# Side-chain replacements in a nanobody against a DUF6922 protein

The surface this nanobody is modelled to cover is mostly helical, mixing aromatic and aliphatic side chains with charged ones. It belongs to a DUF6922 domain-containing protein from Spirochaetia.

Target sequence: MCKTVVLRVIQYGTKDDWYAMLNLYGGKKQVADIMRHIKHIPARDASYAAIVLEIDKKELSCCTPRV

Starting nanobody: QVQLVESGGGLVQPGGSLRLSCVASGFTDDDNTIDEMGWFRQAPGKEREGLSRIPLDLPSLTSYSDSVKGRFTISRDNAKNTVYLQMNSLKPEDTAVYYCARFRFDITTRKFYDYWGQGTQVTVSS

Computed backbone of the complex, before any changes:
């Protein structure tokens, strides 16, 4: 459930949605931990998430475009 | 033209304090951007290290690296154009060039922009 919320906010969220998500889960580190458990992240969304969450894209699952 | 200007560096004895300032100019507000400001440092022979970051629209989510947590405090003025770093209990290991940075991410275009000041030297030595 939290994985779906995080992915939707990363993919389609507004600025308000972004800050609401950070408040809900307790910050960038906590959201990043949730994100690391998402198995099939499209490469574009993984690149975006890595920047805004201050993590290395290599920490995220399924970052290659072929998947 | 956008610009970041640091000031407040200098020489201080161990255990002392300094307050760095970073004045941001030329940045426009935009409902579709995530803006954050932060402080970084680089000591000779070391990689640049992030110290603190403050989200401009939600300062309650301010973060600190473990190396400075409890000793350094980031803050900003009401106009959001100046960010400070209060550095207490300074150690020789804090000697470095300190940089102010601003990060802007455009949510609609997914473009990321980073802006950096020229840096200010802090030297902690007896």

Every structure and outcome here is computed, and none is measured. Numbering runs sequentially along each chain and follows no antibody scheme. All replacements are in the binder, and each design builds on the baseline, the best sequence so far.

## D30→Q

Problem: What happens when glutamine removes a negative charge from CDR1?

Solution: Computed binding stays about level, and the start remains the baseline. The starting nanobody has no reliable placement on the target, and the new Q30 only grazes target K15.

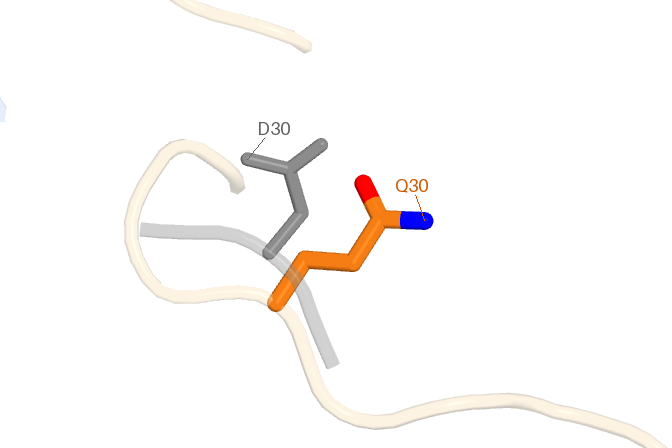
D30→Q, with the old side chain gray and the new one orange; target residues, blue in close-ups, are too distant to appear here. In every panel, a dashed line is a polar contact in that particular model; the text goes by what most predictions agree on, which may be fewer bonds.

## R110→Y

Problem: How does tyrosine compare with arginine in CDR3?

Solution: It comes out behind in the prediction. Neither version settles into a dependable pose, so contacts cannot explain the difference.

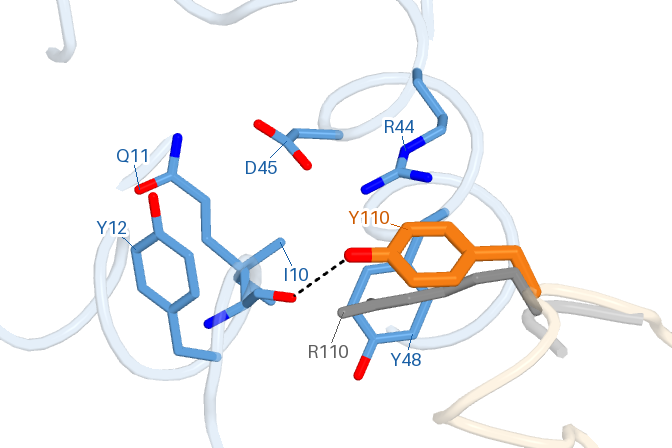
R110→Y near target Q11, R44 and Y48.

## E36→Y

Problem: What if a CDR1 acid becomes aromatic?

Solution: The modelled interaction gets weaker. The binder's placement remains uncertain, leaving the cause open.

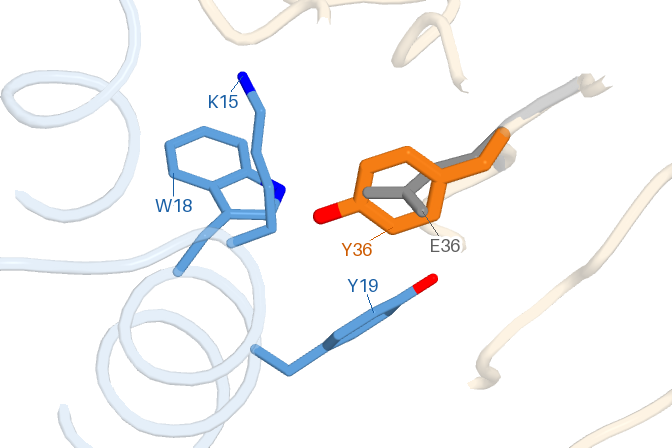
E36→Y near target K15, W18 and Y19, with the old binder laid onto the new pose.

## P55→N

Problem: What does exchanging proline for asparagine do in CDR2?

Solution: Computed binding goes up sharply, and this design becomes the baseline. A well-defined pose appears, in which N55 rests against target Y19 and hydrogen-bonds to it. Asparagine offers a polar amide and frees the backbone from proline's ring, and either may help the loop settle.

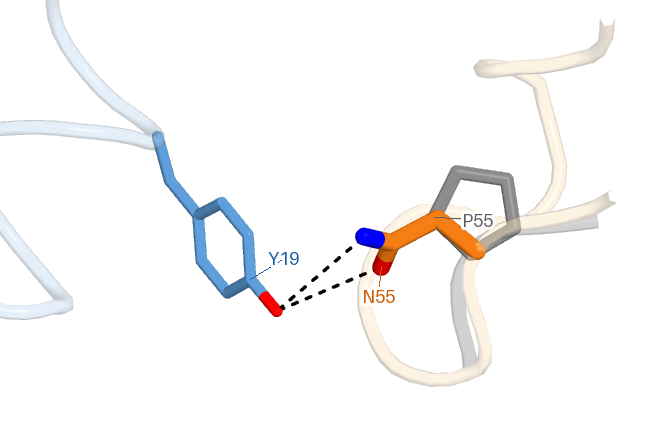
P55→N beside target Y19.

## D30→L and I107→A

Problem: How do leucine in CDR1 and alanine in CDR3 fare together?

Solution: The pair comes out ahead in the prediction, and both join the baseline. D30 brushes target K15, whereas L30 has no lasting contact. Position 107 trades packing against target W18 and Y48 for target T14.

Binder F105 now reaches target W18, and binder N32 meets target T14 and bonds to the K15 backbone, while binder T33 loses its backbone bond to that lysine. The smaller alanine may let its neighbours fit closer, but neither replacement is tested alone.

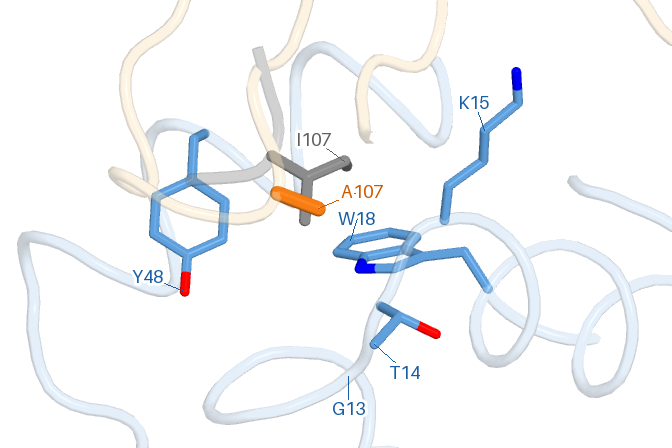
I107→A among target T14, W18 and Y48.

## F105→T

Problem: What follows when a CDR3 phenylalanine becomes a small, polar threonine?

Solution: Computed binding goes down. F105 lies against target W18, Y48 and V52, and threonine no longer reaches W18. Binder I34 gains target V52, but binder R53 loses its bond to the target I51 backbone. The ring probably fills this hydrophobic patch better.

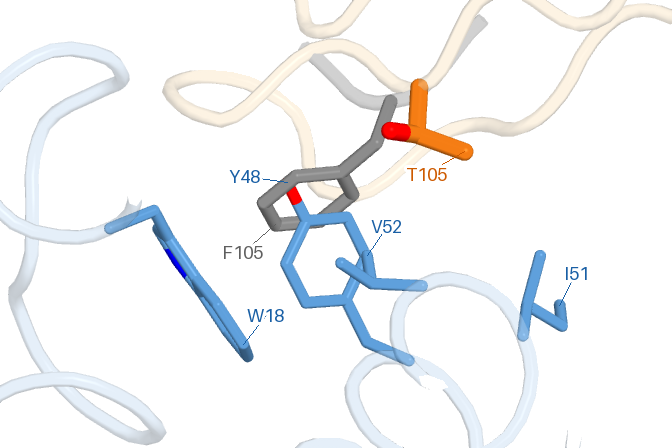
F105→T facing target W18, Y48 and V52.

## A107→S

Problem: Does adding a hydroxyl at this CDR3 position matter?

Solution: The modelled interaction gets weaker. Both side chains touch target T14, but binder T109 loses its backbone hydrogen bond to target R44. A hydroxyl with no bonding partner on the target may unsettle the loop.

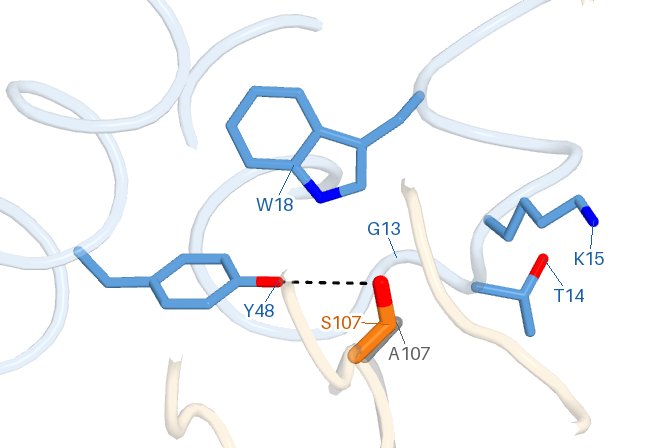
A107→S near target G13, T14 and K15.

## R53→G

Problem: What is the effect of removing this CDR2 side chain?

Solution: The design comes out far behind in the prediction. Although close to the positive target K28, R53 forms a salt bridge with target E54 and a hydrogen bond to the target I51 backbone. With glycine the pose becomes uncertain, suggesting that arginine anchors it.

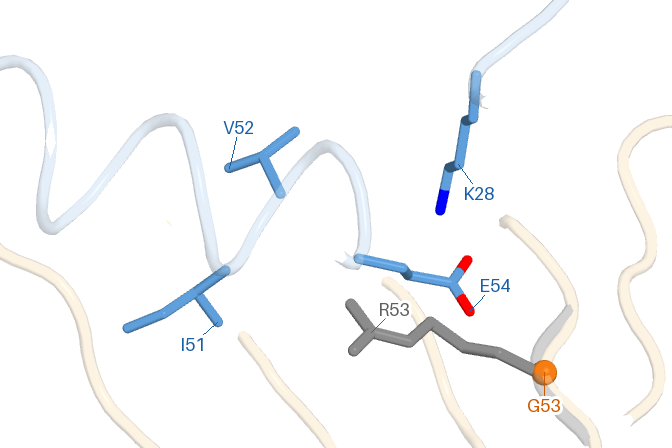
R53→G laid onto the earlier pose, near target K28, I51 and E54.

## F112→L

Problem: How does leucine do in place of this CDR3 ring?

Solution: The modelled interaction gets stronger, making this the baseline. F112 touches target I51, while L112 touches both I51 and Y48, and binder F103 also comes against that isoleucine. A branched, flexible side chain seems to fit the helix more snugly.

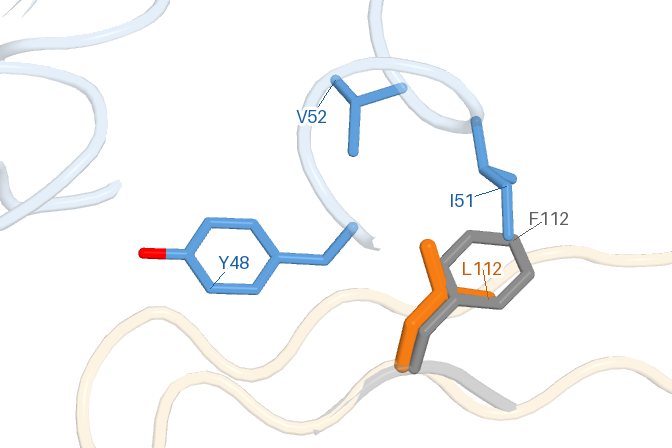
F112→L beside target Y48, I51 and V52.

## F105→W and R110→Y

Problem: What happens with tryptophan and tyrosine together in CDR3?

Solution: Computed binding goes down steeply. W105 keeps target Y48 and V52 but loses W18. Y110 retains the bond to the target Q11 backbone, yet only leans on target R44 and Y48, where R110 makes hydrogen bonds. Binder F103 and L112 also lose packing. The bulky rings may displace the loop, though their separate shares are unknown.

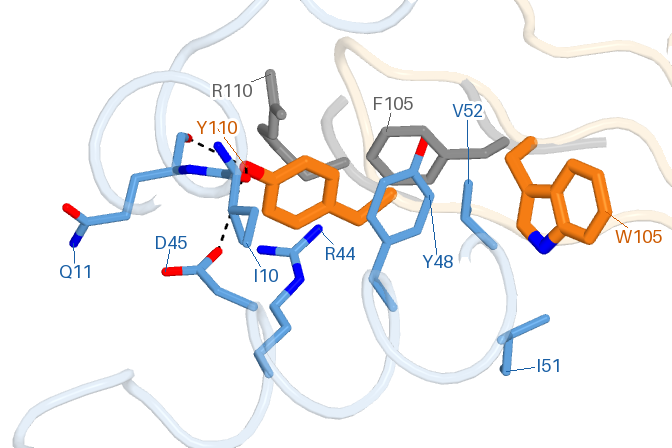
F105→W and R110→Y with target Q11, R44, Y48 and V52.

## F105→V

Problem: How does a compact hydrophobic residue compare with the CDR3 phenylalanine?

Solution: Valine comes out behind in the prediction. It keeps target Y48 but misses W18 and V52, and binder F103, R110 and L112 each give up some contact. As threonine also falls short, reach appears to matter here along with hydrophobicity.

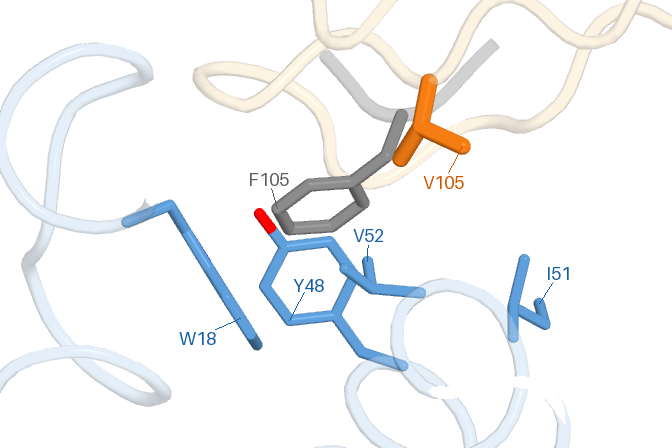
F105→V facing target W18, Y48 and V52.

## R110→G

Problem: What if the CDR3 arginine becomes glycine?

Solution: The modelled interaction gets much weaker. R110 lies along target Q11 and Y48, hydrogen-bonds to Y48 and the Q11 backbone, and uses its own backbone to bond to target R44. Glycine merely skims target R44 and Y48, so the loss probably reflects arginine's long stem and polar tip.

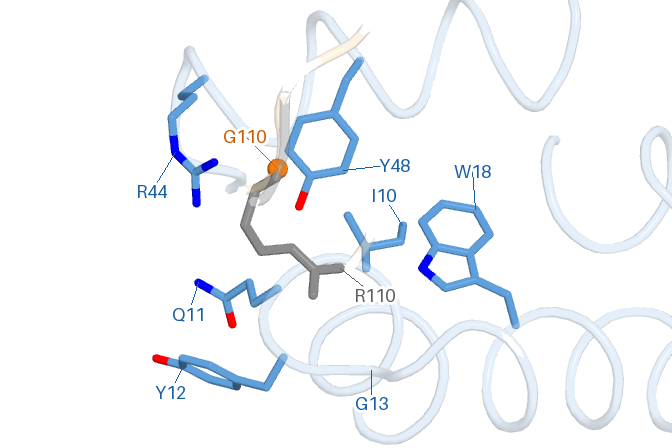
R110→G near target Q11, R44 and Y48.

## E36→I

Problem: What does a hydrophobic residue do in place of this CDR1 glutamate?

Solution: Computed binding goes down a long way. E36 forms a salt bridge with target K28, despite sitting near the negative target E54. Isoleucine instead rests on target V52 and E54, and binder R53 loses its salt bridge and its hydrogen bond. New contacts elsewhere with target K15 and K28 apparently cannot make up for the disrupted charge network.

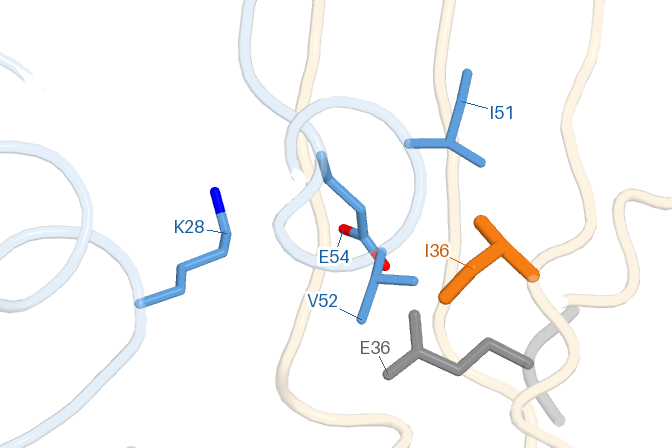
E36→I among target K28, V52 and E54.

## D57→S and F105→W

Problem: How does serine in CDR2 combine with tryptophan in CDR3?

Solution: In the prediction, this design comes out far behind. S57 still touches target Y19 but lacks aspartate's hydrogen bond to it and its salt bridge with target K15. W105 again misses target W18. Either loss could contribute, and the pairing cannot separate them.

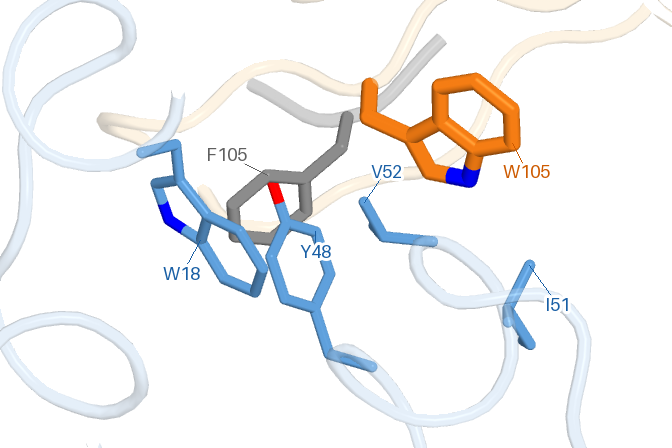
F105→W beside target W18, Y48 and V52.

## N55→Y

Problem: What comes of putting a larger, aromatic side chain at this CDR2 position?

Solution: The modelled interaction gets far weaker. Tyrosine spreads over target Y19, L22 and K28 but gives up asparagine's hydrogen bond to Y19. Binder I34 and L61 gain packing, while binder R53 and S63 lose hydrogen bonds and F103 leaves target I51. The added bulk seems to shift its neighbours out of alignment.

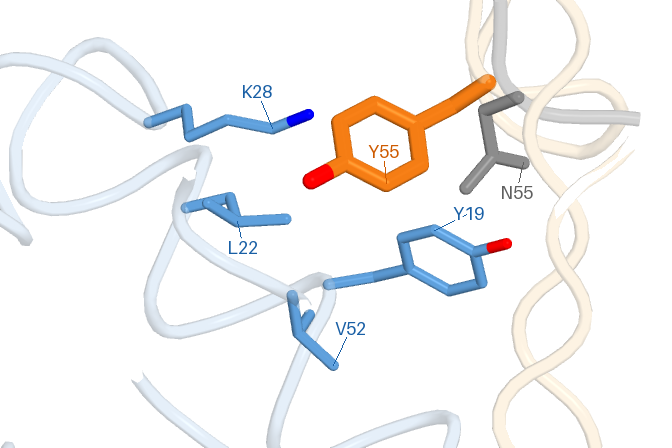
N55→Y near target Y19, L22 and K28.

## R53→K

Problem: How does lysine compare with the equally charged CDR2 arginine?

Solution: Computed binding goes down greatly. Lysine keeps the salt bridge with target E54 but loses the bond to the target I51 backbone, and binder F103 also parts from I51. Arginine's broad guanidinium group can probably serve both partners in a way that lysine's amine cannot.

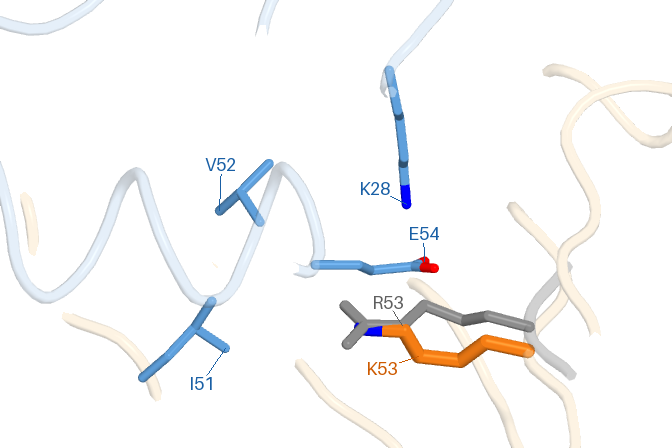
R53→K with target K28, I51 and E54.

## R53→Y

Problem: What does tyrosine do at the same position?

Solution: It comes out far behind in the prediction. Y53 touches target E54 without a salt bridge or the bond to target I51. Binder F103 loses its packing and binder R110 its bond to target R44, suggesting that the disturbance spreads into CDR3.

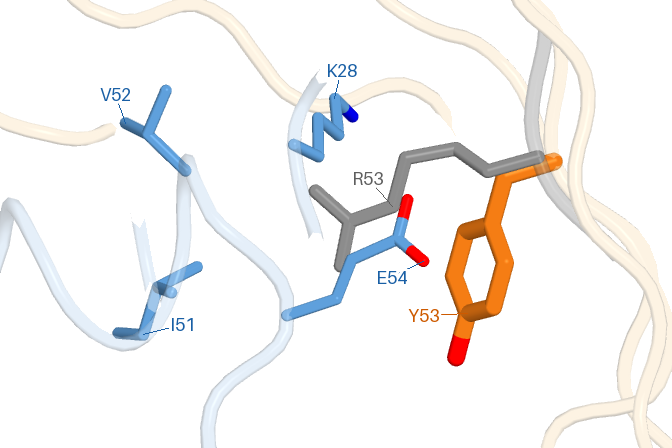
R53→Y near target K28, I51 and E54.

## The design with D30→L, P55→N, I107→A and F112→L

The best design of the series carries these four replacements and comes out far ahead of the start in the prediction, with a confidently modelled interface.

Final sequence: QVQLVESGGGLVQPGGSLRLSCVASGFTDLDNTIDEMGWFRQAPGKEREGLSRINLDLPSLTSYSDSVKGRFTISRDNAKNTVYLQMNSLKPEDTAVYYCARFRFDATTRKLYDYWGQGTQVTVSS

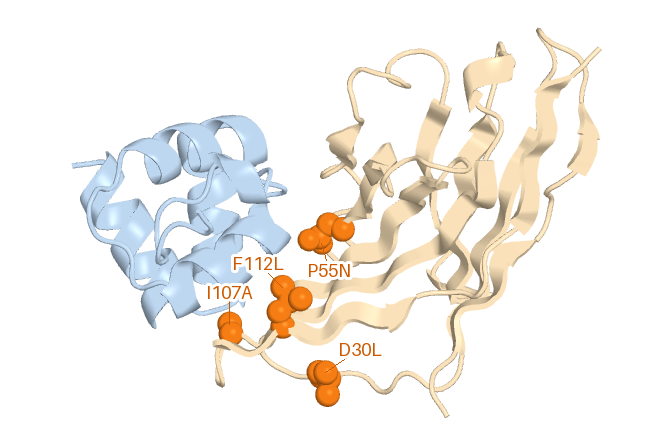
The whole final complex, with the target pale blue, the binder pale orange and side chains that differ from the start as orange spheres.

## What this target wants from a binder

On the polar side, the predictions favor specific pairings: binder E36 with target K28, and binder R53 with target E54 and the I51 backbone. Target Y19 suits a small hydrogen-bonding residue, asparagine, at binder position 55. Binder D57 links target Y19 and K15, though it is never varied alone.

Over target W18, Y48, I51 and V52, they favor closely fitting hydrophobic side chains, with phenylalanine at binder position 105 and leucine at 112. Binder R110 ties this loop to target Q11, R44 and Y48. Alanine is preferred to serine at binder position 107, although its advantage over isoleucine is seen only alongside L30.

The predictions argue against shrinking binder F105, putting a bulky ring at 55, removing the charge at 36 or replacing R53 or R110. Both designs with W105 also fall behind. In these models, neither extra packing nor a preserved charge reliably makes up for a lost hydrogen bond.